Let's begin with the surface our binder covers: a beta strand, the helices beside it and a short loop, carrying a mix of hydrophobic and charged side chains. It belongs to a bacterial Tc1-like transposase DDE domain-containing protein, and the binder is a nanobody.

Here is the target: MAVDEALKGNRNNLPVLVMFQDEARFGRLSLPQRCWAPAPMRPVVVQGVVREYSYTYAALAPMSGEMDWMIASSMNTTEMTAFLRHVGSRHSDQFVVMVLDGAPSHRAIQLAIPENMALVRLPPYSPELNPVEHLWDEIREKHFANRVFDSVGAVIAQVVDAIDNWESSPDAVRSLSAWPWIVESLQSS

And here is the starting nanobody: QVQLVESGGGLVQAGGSLRLSCAASGITISNYDMAWYRQDPGKQRALVARIAYRGRIYYDDSVKGRFTISRDNAKNTVHLQMNSLKPEDTAVYYCNALGRYTPAEYWGQGTQVTVSS

Modelled complex:
């Protein structure tokens, strides 16, 4: 089992924390994916002039409801390394098994992994296996649908508010993410 | 500009107490995990105590029951109350701030704690 193999890195016998990781992009223009724009609402063409985005890295632990997150100005291997170090530092009393997607970008470059962490990769292009995708869906639907923001700072403030609400409700995080197959997989390991 | 300024270090007899303080400027500590690290000669800095921005507290096993970390968000300060000090507690102690949602990390200059037997 990939989790069992990852646990061999837990040389200090620290309590284990299994987390799922994902990234999302948030921009100043958020067109609804499930709702057609009303007739008077024009499609907003971001004509290459307004390409201001904020990127959010998140990790969540389905069993405990714990979350970590990082806001970044880009999405690349350097920022991913910084995020993993960030999580490792925040959980220095635990051993983190970080489950992430199998995207080629996560494979292409050496990632510096904290000593209290091991990575487990999901199959490529399998968002249905990553509960963090549901976190993004909830945030986009509740906080971003049909919104236009005056600045990247306003986008960041909205993300912070959304994540604050989730961080303050570990039971809600568990309800979103502790799917039967995840619970069964972690118990059988 | 961000600054963390430690104070309260010094020389103390075994069994005694010290209170370390960390005054922060340039940041609002309520958005940071605050921690105390120590550094022994020739070694890397080691975590002694951490208080997360959400309030979760961690202590290294060697200091549990003797040290207490606390934060005062209104005064923008973090404290480490060090009781029942042992010669093994002798080290340079550093204040650390780790960003809630950015990779920003800041360190103080360190304060020497010396515990004589």
């Amino acid at each position: 089992m990939a989790v069992d193999e990852a646990l061999k890195g837990n040389r200090n016998n620290l309590p284990v924390l299994v987390m799922f990781q994902d990234e999302a992009r948030f921009g100043r223009l958020s067109l609804p994916q499930r709702c057609w724009a009303p007739a008077p609402m024009r499609p907003v063409v971001v004509q290459g002039v307004v390409r201001e985005y904020s990127y959010t890295y998140a990790a969540l632990a389905p069993m405990s409801g714990e979350m970590d997150w990082m806001i970044a100005s880009s999405m690349n291997t350097t920022e991913m390394t910084a995020f993993l170090r960030h999580v490792g530092s925040r959980h220095s009393d635990q051993f983190v098994v970080m489950v992430l997607d199998g995207a080629p970008s996560h494979r292409a470059i050496q990632l510096a992994i904290p000593e209290n962490m091991a990575l487990v990769r999901l199959p490529p292009y399998s968002p249905e296996l990553n509960p963090v995708e549901h976190l993004w869906d909830e945030i986009r639907e509740k906080h971003f649908a049909n919104r236009v923001f005056d600045s990247v700072g306003a986008v960041i403030a909205q993300v912070v508010d959304a994540i604050d609400n989730w961080e303050s409700s570990p039971d809600a995080v568990r309800s979103l993410s502790a799917w039967p197959w995840i619970v069964e997989s972690l118990q059988s390991s | 500009q961000v600054q963390l300024v430690e104070s309260g270090g010094g020389l103390v007899q075994a069994g005694g107490s010290l209170r370390l303080s960390c005054a922060a400027s340039g940041i609002t500590i309520s958005n940071y995990d605050m921690a105390w690290y120590r550094q022994d000669p020739g070694k890397q800095r080691a975590l002694v105590a951490r208080i997360a921005y959400r309030g979760r507290i961690y202590y290294d096993d060697s200091v549990k029951g003797r040290f207490t970390i606390s934060r005062d968000n209104a005064k923008n300060t973090v404290h480490l109350q060090m009781n029942s000090l042992k010669p093994e507690d002798t080290a340079v102690y550093y204040c650390n701030a780790l960003g809630r949602y950015t990779p920003a990390e800041y360190w103080g200059q360190g304060t020497q704690v010396t515990v004589s037997s």

Numbering runs sequentially along each chain, without an antibody scheme. Every structure and every effect on binding is computed, not measured.

At the outset, the nanobody's CDR1 pairs Asp33 with the target's Arg90, CDR2 reaches the target's Ser89, Asp93 and Glu167, and CDR3 lies along the strand. A script picks the mutations, and we compare each mutant with the working design, the strongest we have at that point.

## Mutant 1: positions 54, 98 and 102

We start with Arg54Lys in CDR2 and Leu98Thr and Thr102Arg in CDR3, and the predicted effect is negative. Before mutation, Arg54 hydrogen-bonds to the backbone of the target's Glu167, Leu98 rests against its His86, and Thr102 only grazes the surface. The mutant cannot be placed reliably, so we can't see what the new side chains do. We keep the starting design.

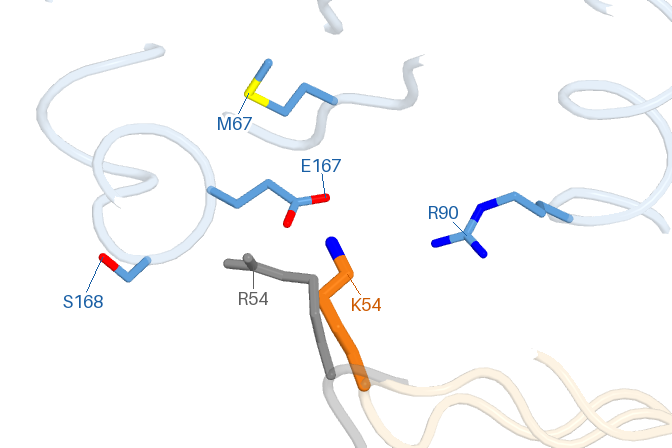
Arg54Lys near the target's Arg90, Glu167 and Ser168, with the old side chain gray, the new one orange and the target's residues blue. Here and below, any dashes link polar atoms that lie close in one sampled model; the text goes by what most predictions agree on, which may be fewer bonds.

## Mutant 2: positions 31, 100 and 102

With Asn31Thr in CDR1 and Arg100Asn and Thr102Phe in CDR3, the modelled interface improves greatly. Position 31 makes no steady contact either way. Position 100 gives up salt bridges to the target's Asp164 and Glu167, and as asparagine it leans on Trp69 and hydrogen-bonds to His86. Phe102 spreads its ring across the target's Met70, Ala72, Thr78, Glu79 and Ala82, covering much more than threonine did. Both new CDR3 residues form backbone hydrogen bonds with the target's Ile71.

In CDR2, Arg54 picks up the target's Asp164, while Tyr53 loses some packing. Strand pairing and a buried aromatic ring plausibly explain the gain, though we can't divide the credit. This becomes the working design.

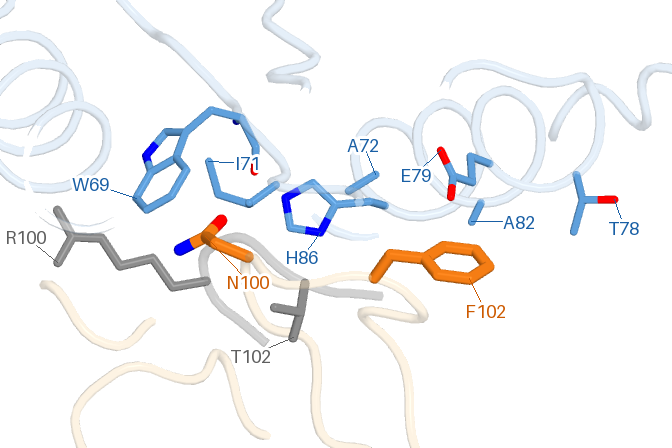
Arg100Asn and Thr102Phe with the target's Trp69, Ile71, Ala72, Ala82 and His86.

## Mutant 3: positions 56, 100 and 101

Now take Arg56Asn in CDR2 with Asn100Ile and Tyr101Ile in CDR3. This mutant is predicted to bind far worse, and its placement is uncertain. Arg56 has only a marginal hold in the working design, so suspicion falls more on CDR3. Isoleucine can't supply Asn100's side-chain hydrogen bond to the target's His86, and it replaces the ring that Tyr101 lays against Ile71. We set it aside.

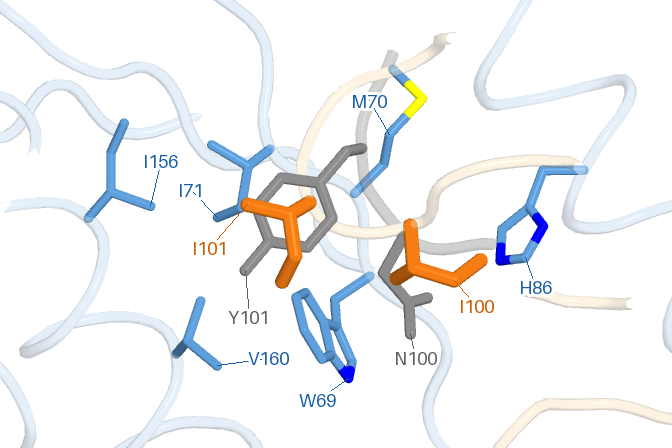
Asn100Ile and Tyr101Ile beside the target's Trp69, Ile71, His86 and Val160.

## Mutant 4: positions 52, 54 and 104

Ala52Ser and Arg54Asn in CDR2, plus Ala104Asn in CDR3, outperform the working design in silico. Notice what disappears: Arg54 forms salt bridges with the target's Asp164 and Glu167, whereas Asn54 holds nothing steadily. Position 52 stays off the interface, and position 104 still touches the target's Met70. Elsewhere, Tyr53 settles back against the target's Glu167, and Leu98 leaves its Arg90.

The contacts don't clearly explain the gain, but those salt bridges appear dispensable, perhaps because exposed charges are already well served by water. We carry all three mutations forward.

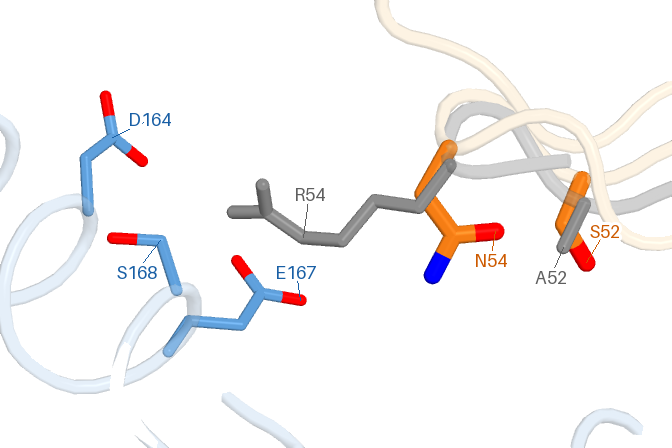
Arg54Asn and Ala52Ser with the target's Asp164, Glu167 and Ser168.

## Mutant 5: positions 50, 53 and 102

When Arg50Ser and Tyr53Phe in CDR2 join Phe102Ile in CDR3, the modelled interface deteriorates sharply, leaving no dependable pose. Serine probably can't match Arg50's reach to the target's Ser89 and Ser92. Phenylalanine lacks the hydroxyl that Tyr53 offers its Glu167, and isoleucine lacks Phe102's broad ring. Any of these could matter, and we keep none.

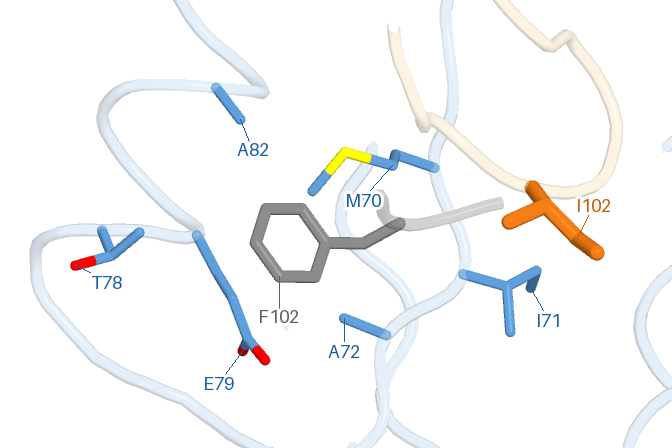
Phe102Ile, overlaid on the earlier design's pose, with the target's Met70, Ala72, Thr78 and Ala82.

## Mutant 6: positions 98, 100 and 102

For Leu98Gln, Asn100Gln and Phe102Val, all in CDR3, the predicted effect is strongly negative. Here we have a pose to read. Gln98 trades packing on the target's His86 for hydrogen bonds to His86 and Ser89. Gln100 keeps most of asparagine's contacts but loses a hydrogen bond to the backbone of the target's Trp69. Val102 preserves the strand pairing, yet no longer reaches the target's Thr78 or Ala82.

Gly99 also loses its bond to the target's His86, and Tyr53 its packing against Glu167. Extra hydrogen bonds, it seems, don't make up for a looser fit. The working design stays.

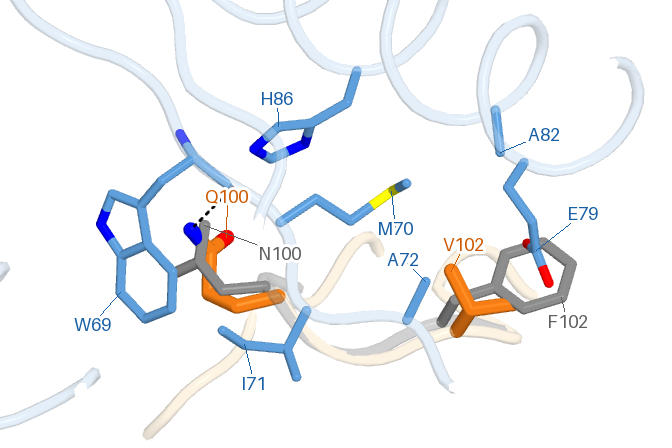
Phe102Val and Asn100Gln with the target's Trp69, Ile71, Ala82 and His86.

## Mutant 7: positions 53, 99 and 100

Tyr53His in CDR2, with Gly99Lys and Asn100Arg in CDR3, underperforms badly in silico and finds no settled position. Histidine may be too short for Tyr53's bond to the target's Glu167. Gly99, whose backbone bonds to the target's His86, acquires a long side chain, and position 100 returns to arginine. These adjacent bulky cations might crowd the loop. We leave them behind.

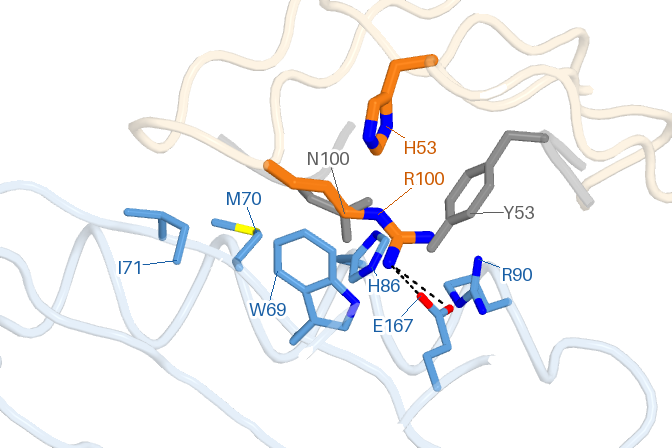
Asn100Arg and Tyr53His near the target's Trp69, His86, Arg90 and Glu167.

## Mutant 8: positions 33, 98 and 100

Next come Asp33Asn in CDR1 and Leu98Pro and Asn100Gln in CDR3, a mutant predicted to bind much worse. Without a trustworthy pose, we can only reason from chemistry. Asparagine removes the charge that pairs with the target's Arg90, proline constrains the backbone beside its His86, and glutamine lengthens a side chain already fitted against its Trp69. None is retained.

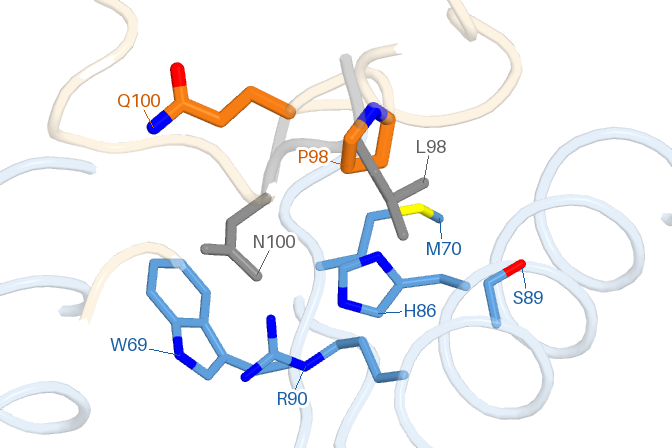
Asn100Gln and Leu98Pro, overlaid on the earlier design's pose, with the target's Trp69, His86 and Arg90.

## Mutant 9: positions 50, 53 and 98

Combine Arg50Gln and Tyr53Glu in CDR2 with Leu98Lys in CDR3, and the modelled interface deteriorates severely. We can't place this mutant with confidence, but consider the charges. In the existing pose, Glu53 would face the target's Glu167, and Lys98 would sit near its Arg90, both likely repulsive. Glutamine also shortens position 50's reach toward the target's Ser89. We discard the set.

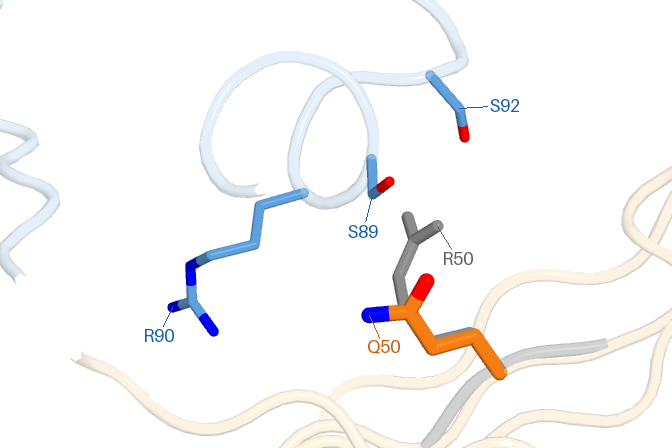
Arg50Gln, overlaid on the earlier design's pose, with the target's Ser89, Arg90 and Ser92.

## Mutant 10: positions 50, 99 and 101

Arg50Lys in CDR2 with Gly99Tyr and Tyr101Trp in CDR3 has a large negative predicted effect, and the docking is unresolved. Lysine keeps the charge but lacks arginine's forked hydrogen-bonding group for the target's Ser89 and Ser92. Tyr99 adds a ring near the target's His86, and Trp101 enlarges the one against its Ile71 and Val160. Crowding is a reasonable guess. The working design stands.

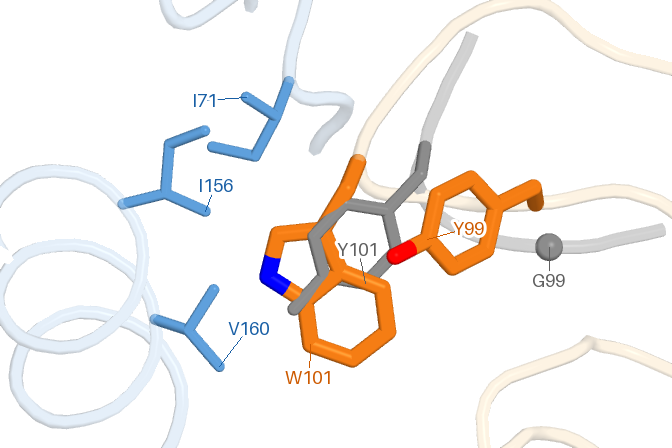
Tyr101Trp and Gly99Tyr with the target's Ile71, Ile156 and Val160.

## Mutant 11: positions 53, 100 and 104

With Tyr53Gly in CDR2 and Asn100Ile and Asn104Ile in CDR3, the nanobody is predicted to bind far worse, with no convincing pose. Glycine removes the whole side chain that meets the target's Glu167. Isoleucine at 104 might suit the target's Met70, but at 100 it forfeits the polar group facing His86. We pass on all three.

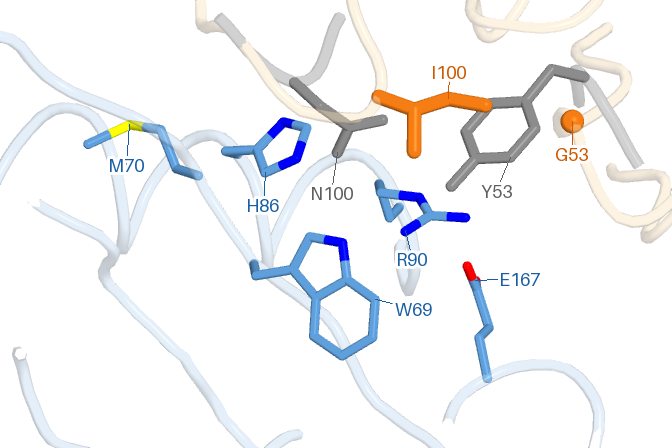
Asn100Ile and Tyr53Gly near the target's Trp69, His86 and Glu167.

## Mutant 12: positions 32, 58 and 98

Tyr32His in CDR1, Tyr58Thr in CDR2 and Leu98Ala in CDR3 together have a positive predicted effect. Position 32 makes no steady contact before or after. Tyr58 lies against the target's Asp93, whereas Thr58 just brushes its Ser92. Ala98 keeps only a trace of leucine's contact with the target's His86, and Gly99 loses its bond there.

Lost contacts don't explain a gain. Smaller side chains may let the neighbours settle, since Arg56 now forms salt bridges with the target's Glu66 and Asp93, but that is conjecture. This is our new working design.

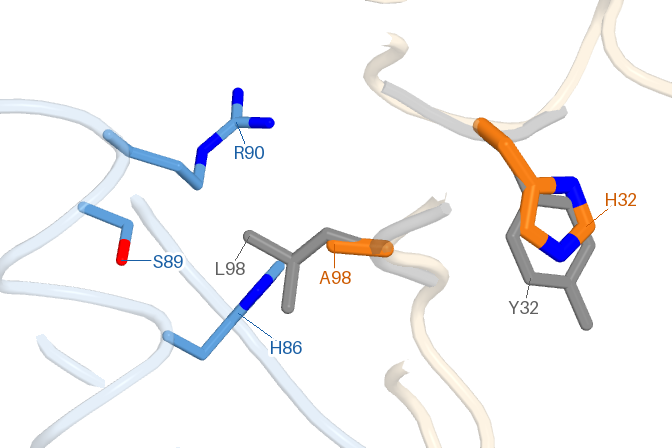
Leu98Ala and Tyr32His with the target's His86, Ser89 and Arg90.

## Mutant 13: positions 50, 56 and 100

Arg50Gly and Arg56Asn in CDR2, plus Asn100Ser in CDR3, underperform by a wide margin in silico. No reliable pose emerges. Glycine can't replace Arg50's bond to the backbone of the target's Ser89, and neutral Asn56 can't form salt bridges with its Glu66 and Asp93. Serine is polar, but perhaps too short for the target's His86. We keep the working design.

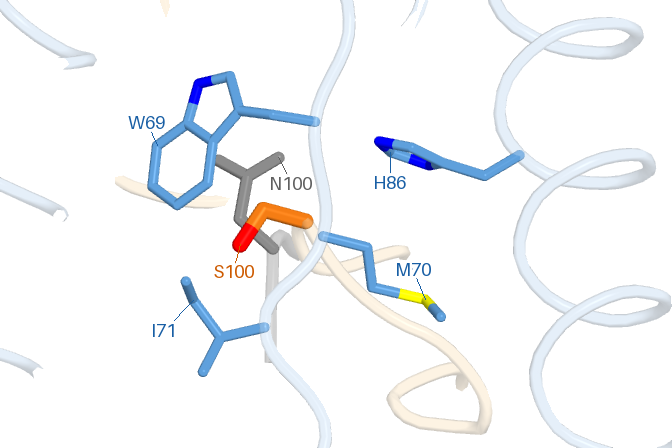
Asn100Ser, overlaid on the earlier design's pose, with the target's Trp69, Ile71 and His86.

## Mutant 14: positions 33, 100 and 101

After Asp33Leu in CDR1 and Asn100Ala and Tyr101Arg in CDR3, the modelled interface deteriorates drastically and the placement is doubtful. Leucine can't form the salt bridge to the target's Arg90, and alanine has no side-chain hydrogen bond for its His86. Arginine brings charge to where tyrosine covers the target's hydrophobic Ile71. Each looks costly, and none goes forward.

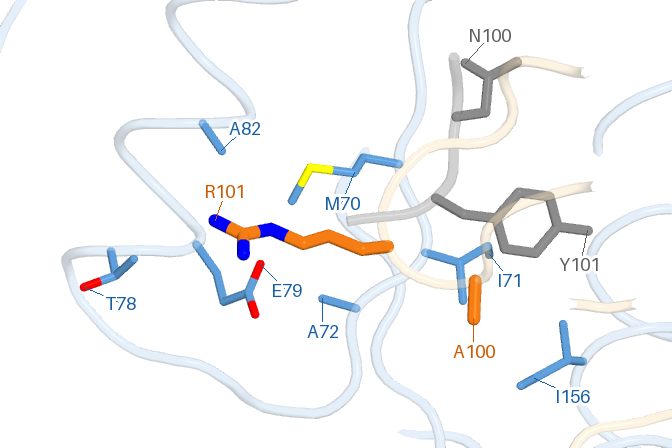
Tyr101Arg and Asn100Ala with the target's Met70, Ile71, Ala72 and Ile156.

## Mutant 15: positions 100, 102 and 105

Within CDR3, Asn100Gly, Phe102Leu and Glu105Asp give a mutant predicted to bind much worse, whose pose we can't trust. Glycine may loosen the backbone that pairs with the target's Ile71. Leucine offers less surface than phenylalanine to the patch around the target's Ala82, and aspartate may fall short of Glu105's salt bridge to its Arg85. We drop them.

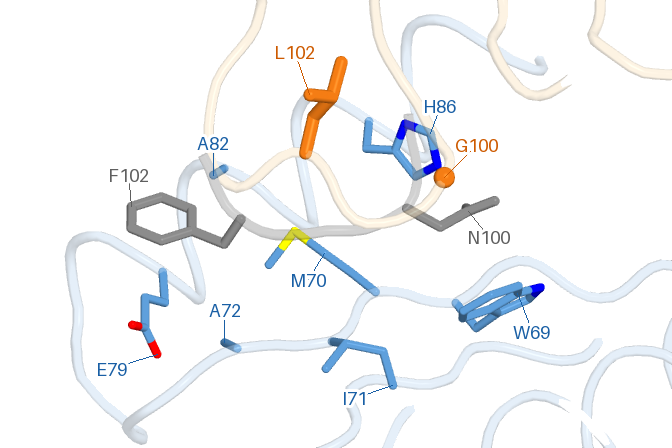
Phe102Leu and Asn100Gly, overlaid on the earlier design's pose, with the target's Trp69, Ile71, Ala82 and His86.

## Mutant 16: positions 100, 102 and 104

For Asn100Lys, Phe102Leu and Asn104Asp, again in CDR3, the predicted effect is heavily negative, with no clear binding position. Both asparagines hydrogen-bond to the target's His86 while lying against its Trp69 and Met70, respectively. Charges may be costly in such sheltered spots, and the ring at 102 is gone too. The working design is unchanged.

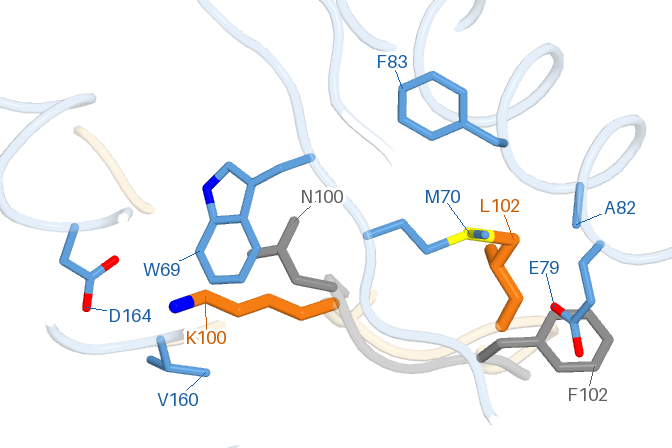
Phe102Leu and Asn100Lys with the target's Trp69, Met70, Ala82 and Asp164.

## Mutant 17: positions 56, 100 and 101

Arg56Asn in CDR2 with Asn100Ile and Tyr101His in CDR3 underperforms greatly in silico. The nanobody adopts a different pose. Asn56 has no steady partner, so the salt bridges to the target's Glu66 and Asp93 vanish. Ile100 touches the target's Ile71 and Ile156, without the backbone pairing or the His86 bond, and His101 moves from Ile71 to Trp69. These new contacts appear to be a poor exchange, and we don't adopt them.

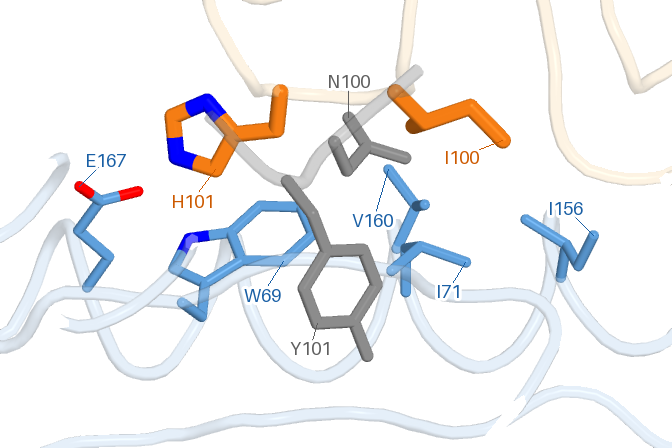
Asn100Ile and Tyr101His, with the old binder overlaid on the new pose, beside the target's Trp69, Ile71 and Ile156.

## What the target asks for

The best design overall is mutant 12, which also carries the mutations of mutants 2 and 4. It is predicted to bind far better than the start, with a confidently modelled interface.

Its sequence is: QVQLVESGGGLVQAGGSLRLSCAASGITISTHDMAWYRQDPGKQRALVARISYNGRITYDDSVKGRFTISRDNAKNTVHLQMNSLKPEDTAVYYCNAAGNYFPNEYWGQGTQVTVSS

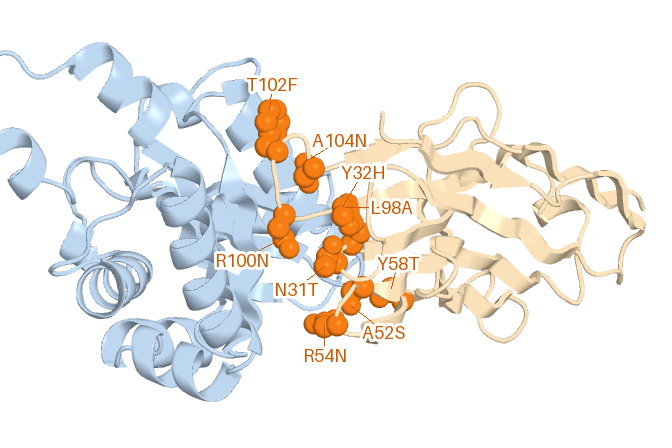
The final complex, with the target pale blue, the binder pale orange and side chains that differ from the start as orange spheres.

Because mutations always come in threes, no single one is tested alone. Still, the predictions favor a CDR3 whose backbone pairs with the target's Ile71. They favor a compact, neutral hydrogen-bonder at 100, facing the target's Trp69 and His86, and tyrosine at 101 over Ile71. At 102 they favor a broad hydrophobic ring between the strand and the helix bearing the target's Ala82.

Around that core, the favored design matches Asp33 to the target's Arg90, Arg50 to its Ser89 backbone, Tyr53 to its Glu167, Arg56 to its Glu66 and Asp93, Asn104 to its Met70 and His86, and Glu105 to its Arg85. Positions 54, 58 and 98 can be smaller than they start.

The predictions argue against shrinking the ring at 102, replacing asparagine at 100, adding bulk at 99, or stripping away the polar anchors in CDR1 and CDR2. On this surface, they favor a well-fitted CDR3 over simply adding contacts.